# Mutational analysis of a nanobody designed against a DUF86 domain-containing protein

The target was a DUF86 domain-containing protein from Maricaulaceae.

Target sequence: MSRRSDHDWLADVLAEATLLASAIDTVSIAQFRDDPILQRAVQHKLQTIGEAAGKTSDETLAAIPDVPWPQVRGMRNRIVHGYFGIDPKTIWRTAVEEVPALAKAVRAYLDRNA

Starting nanobody, numbered sequentially along the chain: EVQLVESGGGLVQPGGSLRLSCAASGVTGVPIYMGWFRQAPGKGREFVATHSNYRGTGRTNYADSVKGRFTISRDNAGNSVYLQMNSLRAEDTAVYYCLFHEPIPGRPFSAGKYWGQGTQVTVSS

Predicted structure:
């Protein structure tokens, strides 16, 4: 019997997204481009978010329709198997712009379904 | 701007069938997530059926209350999504809404998110 629920997987998404947003909060694109260690850390957290979303059922994800879940689920593969590697600007933009919106939507869902 | 128009609703007797359509206009990419949701009087909007095409592996999902009776499908050429509803019951009475997500180039976590205005389905003996 599985010991992880959809709520647990979404809590993982929220936790990872929150940590990522905090880590990148004051980082400019220029700083990000010059910091390959930070680039890899951010990539890893995006992959982790995508993996947790991938383990969450479609029915639960459908209750959060503002999040583009197919794209979130595919993040690991987009990062790992990108044709020429991952453009740092795309990674930075995702972390700065999209991850906070994802965290907000998941938090609201979890608060409503505590 | 993308607009979604639902059609195909109406009044039907229990056990009957209806086919809903949702046509998108103004779409600039191929939608990768589509769904049908419904809202009965005095209730919240609830999930009915979704279709997603993640990396060519189309996935459909249905609410337990409609499994075996409803079928979601799509027409990629027309940017349309359909809901075939068979063996309709009084509890299926609701306004049915479609939802589209379209990809935004260069933004792998983002999508344009659009809801239709709804079409009424009434199942009454």
């Amino acid at each position: 019997m599985s010991r992880r629920s959809d709520h647990d997987w979404l809590a993982d998404v929220l936790a990872e997204a929150t940590l990522l947003a905090s880590a990148i909060d004051t980082v400019s694109i220029a700083q990000f481009r010059d910091d390959p260690i930070l680039q890899r850390a951010v990539q890893h957290k995006l992959q982790t978010i995508g993996e947790a979303a991938g383990k969450t059922s479609d029915e639960t994800l459908a209750a959060i329709p503002d999040v583009p879940w197919p794209q979130v689920r595919g993040m690991r593969n987009r990062i790992v198997h990108g044709y020429f590697g991952i453009d740092p600007k795309t990674i930075w933009r995702t972390a700065v712009e999209e991850v906070p919106a994802l965290a907000k939507a998941v938090r609201a869902y979890l608060d409503r379904n505590a | 701007e993308v607009q979604l128009v639902e059609s195909g609703g109406g009044l039907v007797q229990p056990g009957g069938s209806l086919r809903l359509s949702c046509a998108a206009s103004g779409v600039t990419g191929v939608p990768i997530y589509m769904g049908w949701f419904r809202q009965a009087p005095g209730k919240g909007r609830e999930f009915v059926a979704t279709h997603s095409n993640y990396r060519g592996t189309g996935r459909t999902n249905y609410a337990d209350s409609v499994k075996g009776r409803f079928t979601i499908s799509r027409d990629n050429a027309g940017n349309s999504v359909y809901l075939q509803m068979n063996s309709l019951r009084a509890e299926d009475t609701a306004v049915y809404y479609c939802l589209f997500h379209e990809p935004i180039p260069g933004r792998p976590f983002s999508a344009g998110k659009y809801w239709g205005q709804g079409t009424q389905v009434t199942v009454s003996s």

All structures were computer models, and all effects on binding were predicted by scoring their interfaces rather than measured.

## 1. R107A and F109E

Both mutations lay in the nanobody's CDR3. Arg107 had touched target Arg93 and formed a salt bridge with Glu97, while Phe109 had contacted target Leu46, Val72, Met75, Thr94, Glu98 and Val99. The mutant was predicted to weaken binding relative to the starting design. It could not be placed reliably; the missing salt bridge or a carboxylate in a largely nonpolar pocket may have been responsible.

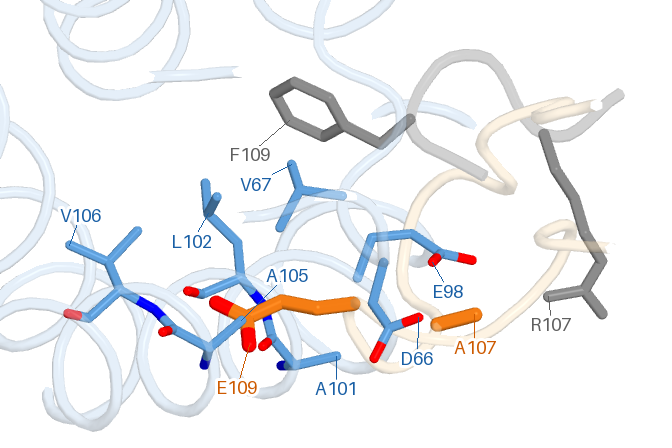
F109E and R107A overlaid on the earlier pose near target Val67, Glu98 and Leu102, with old side chains gray, new ones orange and target residues blue. These views use one predicted model apiece and draw its polar contacts as dashes; the description keeps to bonds found in a majority of the models.

## 2. F109L

Nanobody Phe109, seated among the target helices bearing Leu46, Met75 and Thr94, became leucine. Predicted affinity fell. The binding geometry was uncertain, but in this background the smaller side chain may have filled the pocket less well.

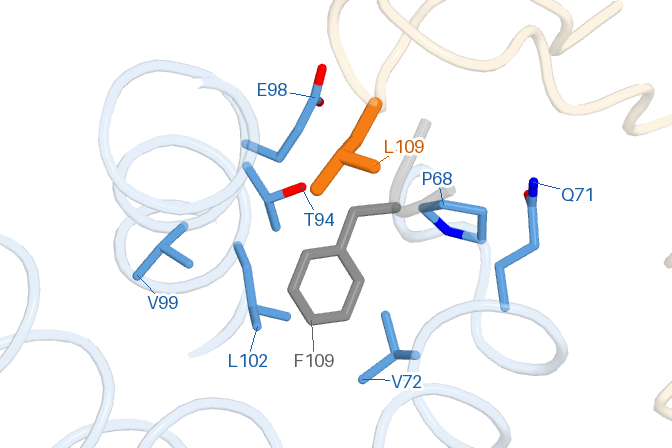
F109L overlaid on the earlier pose, with target Val72, Thr94, Glu98 and Val99.

## 3. K113R

Arginine replaced CDR3 Lys113, which had rested against target Asp66 and hydrogen-bonded to its backbone. The mutant was inferior by the score. No dependable pose emerged; since charge was conserved, the broader guanidinium group perhaps fitted poorly against this loop.

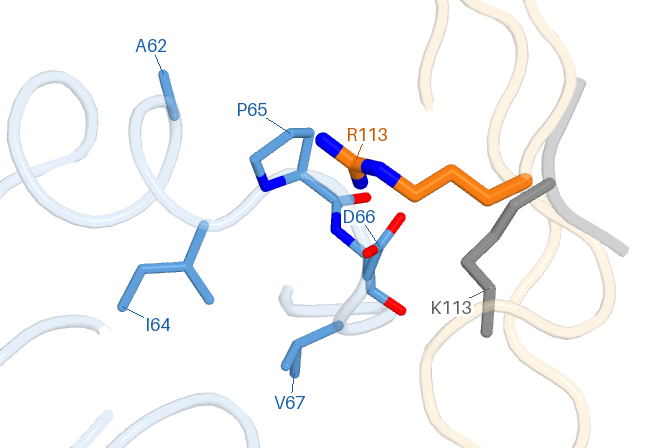
K113R overlaid on the earlier pose, with target Pro65, Asp66 and Val67.

## 4. F109M

Methionine was substituted for nanobody Phe109, whose ring had lain against target Val72, Met75 and their neighbors. The change was computed to be unfavorable. Its contacts could not be assigned, although a flexible chain may have anchored the loop less firmly than the ring.

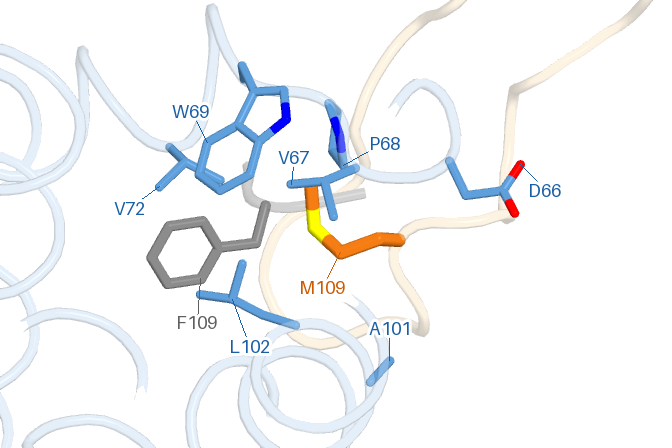
F109M overlaid on the earlier pose, with target Pro68, Trp69, Val72 and Leu102.

## 5. Y54R

CDR2 Tyr54, which had touched target Pro70 and Gly74 and hydrogen-bonded to Asn77, became arginine. The mutation was predicted to be neutral and was not retained. Arg54 lost those contacts and approached the like-charged target Arg73. Nanobody Phe109 also exchanged target Leu46, Val72 and Glu98 for Arg78. The contacts did not explain why these losses were tolerated.

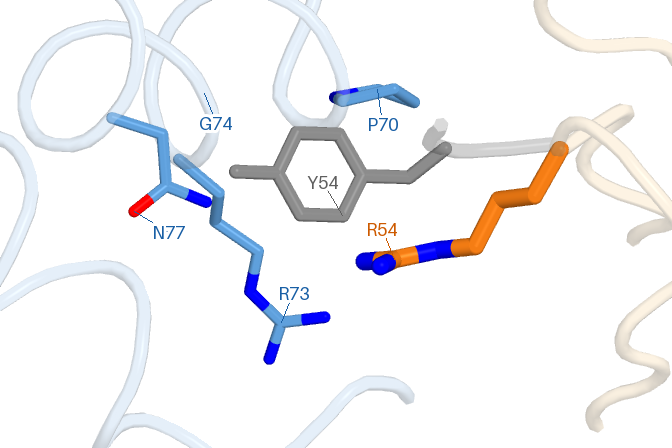
Y54R with target Pro70, Arg73, Gly74 and Asn77.

## 6. K113L

Leucine replaced nanobody Lys113, a hydrogen-bond donor to the backbone of target Asp66. This was predicted to be deleterious, and the pose was unresolved. Together with K113R, the result suggested that the site suited lysine's slender chain and terminal amine.

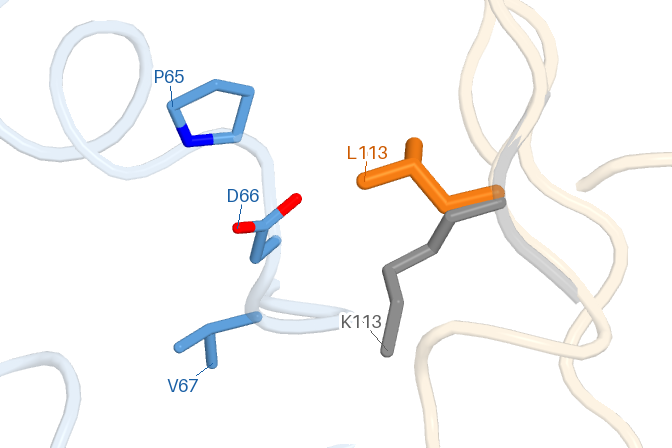
K113L overlaid on the earlier pose, beside target Pro65, Asp66 and Val67.

## 7. Y54F

This mutation removed the hydroxyl of nanobody Tyr54, which had contacted target Pro70, Gly74 and Asn77. Predicted affinity was essentially unchanged, and tyrosine was kept. Phe54 touched only target Gly74, implying that the hydrogen bond to Asn77 contributed little.

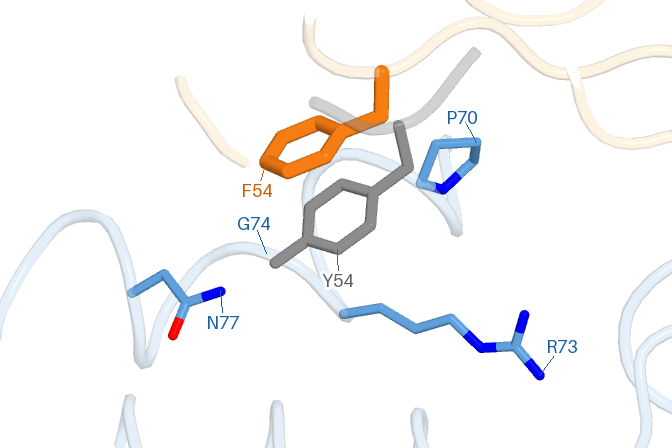
Y54F with target Pro70, Arg73, Gly74 and Asn77.

## 8. I32V and S110T

CDR1 Ile32 became valine and CDR3 Ser110 became threonine. Both had engaged target Gln71, the former by packing and the latter through a backbone hydrogen bond. The pair was inferior by the score and gave no reliable pose. Reduced packing or crowding by the branched threonine could have contributed, but the effects were not separated.

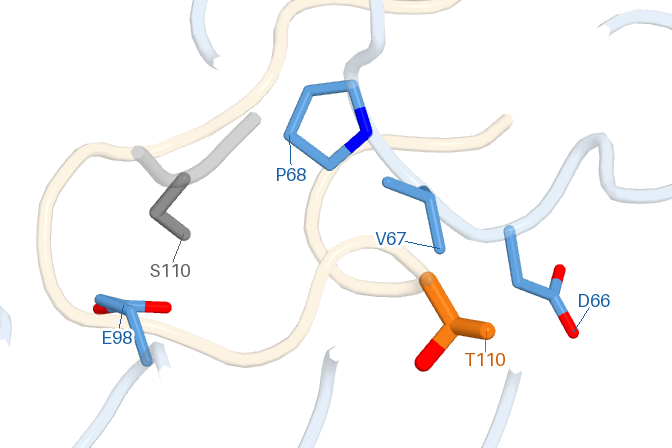
S110T overlaid on the earlier pose, with target Asp66, Pro68 and Glu98.

## 9. Y33P and S52V

Proline replaced CDR1 Tyr33, which had leaned on target Pro70, and valine replaced CDR2 Ser52, which had only grazed it. The combination was predicted to weaken binding. New contacts were indeterminate. Proline may have cost aromatic packing or distorted the backbone, though valine could also have been responsible.

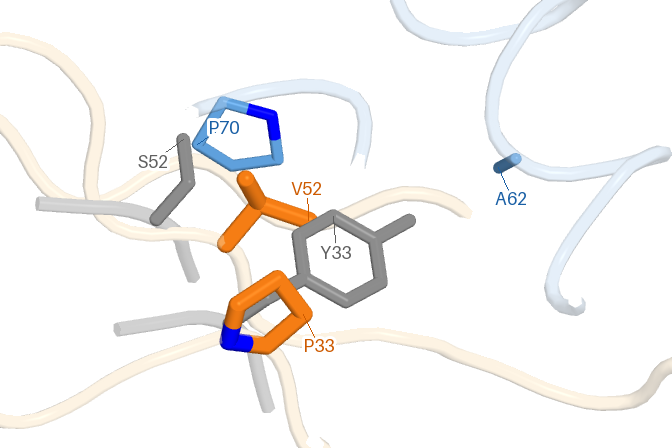
Y33P and S52V with target Ala62 and Pro70.

## 10. I32L

Nanobody Ile32, in contact with target Gln71, was exchanged for its isomer leucine. Predicted affinity fell, and the complex could not be modelled with confidence. With size and hydrophobicity conserved, side-chain branching probably mattered.

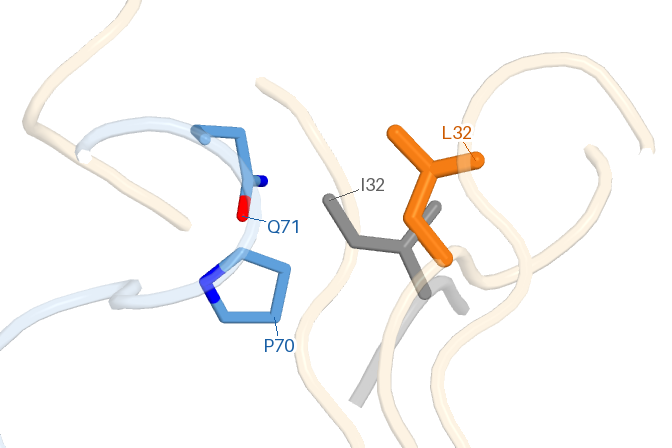
I32L with target Pro70 and Gln71.

## 11. G106W

Tryptophan was introduced at CDR3 Gly106, which had made marginal contact with target Thr90. The mutation was computed to be unfavorable. No trustworthy pose was obtained; the loop may have needed glycine's flexibility or lacked room for an indole.

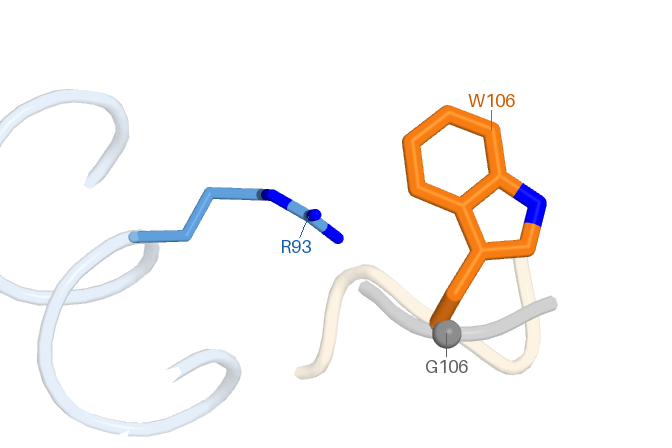
G106W with target Arg93.

## 12. R107S

Serine replaced nanobody Arg107, which had paired with target Glu97 while lying against Arg93. The change was predicted to be deleterious, leaving the starting sequence as the best design so far. Although the mutant's placement was uncertain, the result suggested that arginine's salt bridge and packing outweighed repulsion from target Arg93.

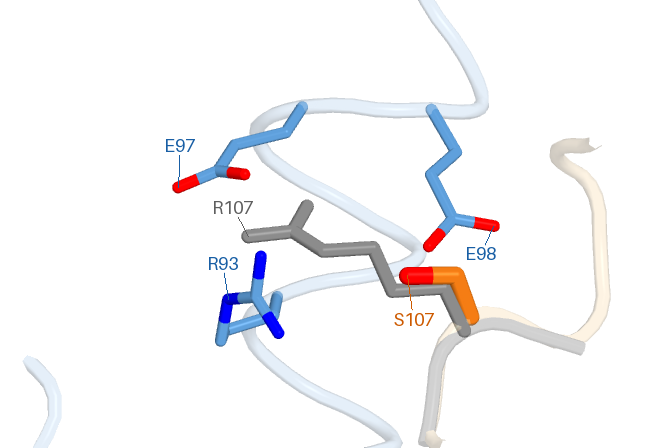
R107S with target Arg93, Glu97 and Glu98.

## 13. R55E

The charge of CDR2 Arg55, which had merely brushed target Asn77, was reversed. Predicted affinity rose, and the mutant became the best design so far. Glu55 made no persistent target contact, so direct interactions did not explain the gain. A negative charge may have better complemented the helix carrying target Arg73 and Arg78.

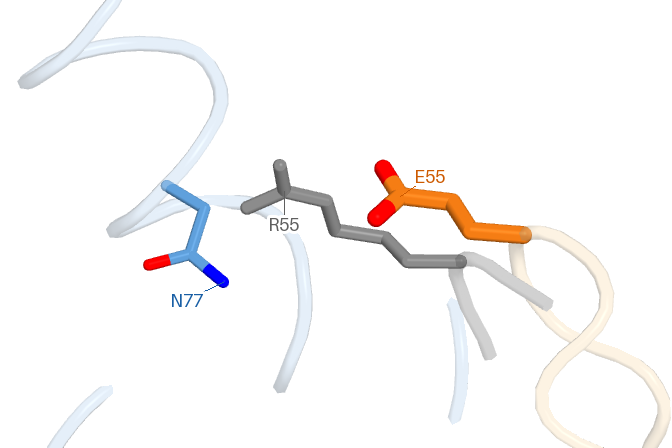
R55E with target Asn77.

## 14. L99R and S110G

In the R55E background, CDR3 Leu99 became arginine and Ser110 became glycine. The leucine had lightly touched target Pro65, and the serine had hydrogen-bonded to target Glu98. This mutant was far inferior by the score and was discarded. Its binding mode was undefined. Charge beside a nonpolar contact, a lost hydrogen bond or a looser loop might each have played a part.

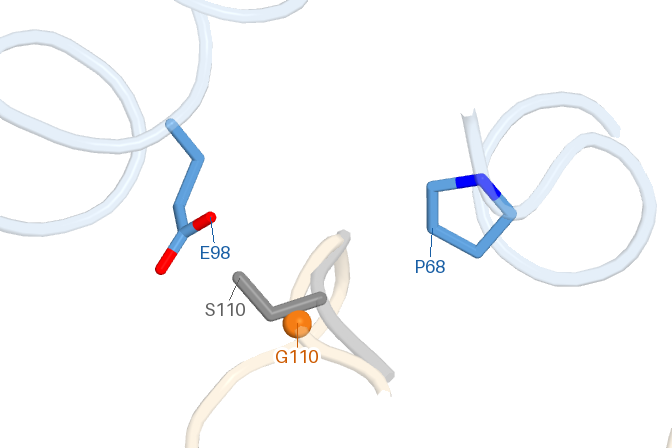
S110G with target Pro68 and Glu98.

## 15. P108L

Leucine replaced CDR3 Pro108, which had contacted target Arg78 and Thr90 in the best design so far. The mutation was predicted to strengthen binding and was carried forward with R55E.

Leu108 kept those contacts, added target Met75 and Thr94, and made backbone hydrogen bonds with target Gln71 and Glu98. Leucine probably covered more of the helical surface, and it supplied the backbone NH that proline lacks. Elsewhere in the nanobody, Glu55 gained a hydrogen bond to target Asn77 and Phe109 reached target Ile49 and Val99, whereas Lys113 lost its hydrogen bond to target Asp66.

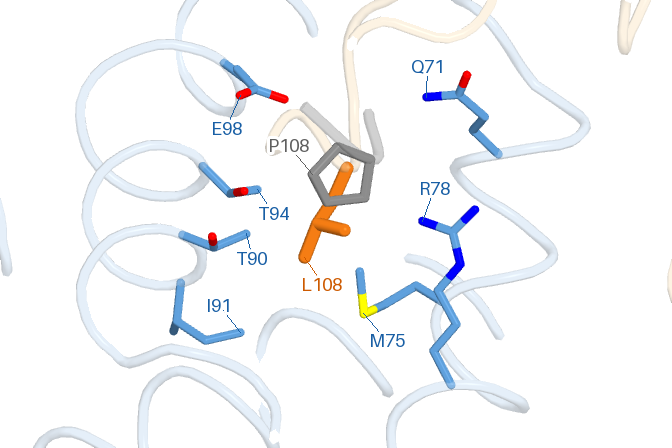
P108L with target Gln71, Met75, Arg78, Thr90, Thr94 and Glu98.

## 16. R107A and L108R

Nanobody Arg107, by then salt-bridged to target Glu97 and Glu98, became alanine. The adjacent Leu108, which had covered target Met75, Arg78, Thr90 and Thr94, became arginine. Predicted affinity fell sharply, and neither mutation was kept. No credible pose was found. Shifting the charge along the loop plausibly sacrificed the salt bridges and brought it near target Arg78.

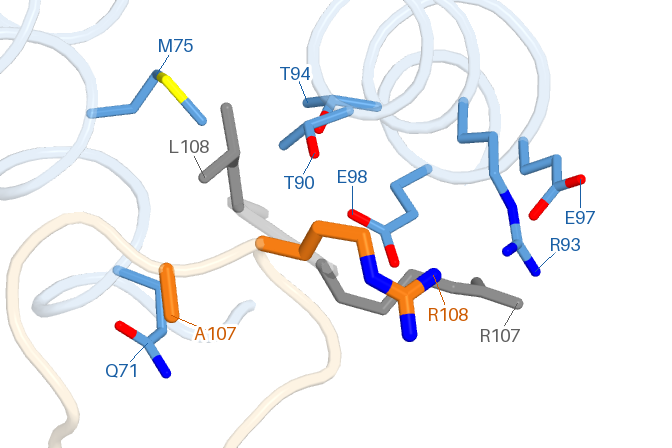
L108R and R107A with target Met75, Thr90, Arg93, Glu97 and Glu98.

## 17. G58V and F109L

Valine replaced CDR2 Gly58, which had lacked stable target contacts, and leucine replaced CDR3 Phe109, which had touched target Leu46, Ile49, Val72, Met75, Thr94, Val99 and Leu102. The mutant was superior by the score to the R55E/P108L design, and both mutations were retained.

Val58 likewise formed no lasting contact. Leu109 lay against target Val72, Met75, Thr94 and Glu98 and preserved a backbone hydrogen bond to Glu98. Nanobody Glu55 traded its bond to target Asn77 for a salt bridge with Arg78, while nanobody Arg107 lost its salt bridge to target Glu98. Because F109L alone had been unfavorable in the starting design, its effect may have depended on neighboring Leu108, or Val58 may have compensated by shaping CDR2. Neither mutation could be credited individually.

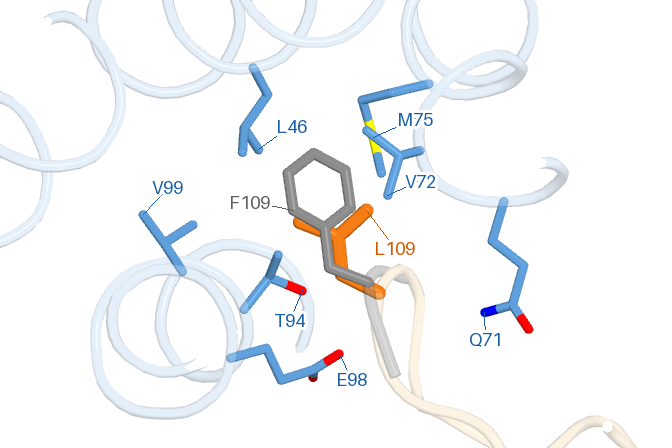
F109L with target Leu46, Val72, Met75, Thr94 and Glu98.

## Final design and interface preferences

The best design overall combined R55E, G58V, P108L and F109L. It was far superior to the start by the score, and its interface was predicted with confidence.

Final sequence: EVQLVESGGGLVQPGGSLRLSCAASGVTGVPIYMGWFRQAPGKGREFVATHSNYEGTVRTNYADSVKGRFTISRDNAGNSVYLQMNSLRAEDTAVYYCLFHEPIPGRLLSAGKYWGQGTQVTVSS

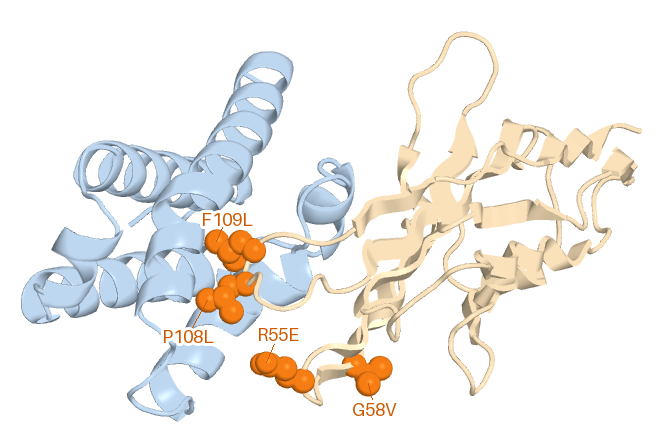
The final complex, with the target pale blue, the nanobody pale orange and side chains differing from the start as orange spheres.

The predictions favored a binder whose CDR3 laid nonpolar side chains at positions 108 and 109 against target Val72, Met75, Thr90 and Thr94, with backbone hydrogen bonds to Gln71 and Glu98. Leucine served at both, although phenylalanine was preferred at 109 in the starting loop. Polar nanobody residues flanked this pair: Arg107 formed a salt bridge with target Glu97, and Ser110 hydrogen-bonded to target Glu98.

Around this core, the models favored nanobody Ile32 against target Gln71, Lys113 against target Asp66, and an acidic residue at 55 near target Arg78. Position 54 tolerated both arginine and phenylalanine. The nanobody's framework aromatics Phe37, Phe47 and Trp115 covered the target surface around Ala62 and Pro65 but were never varied.

The predictions argued against removing the binder's Arg107, placing a bulky residue at 106, or making even conservative exchanges at 32 and 113. Charges at 99, 108 or 109, proline at 33 and replacements of Ser110 also appeared unfavorable, though each was tested only alongside another mutation.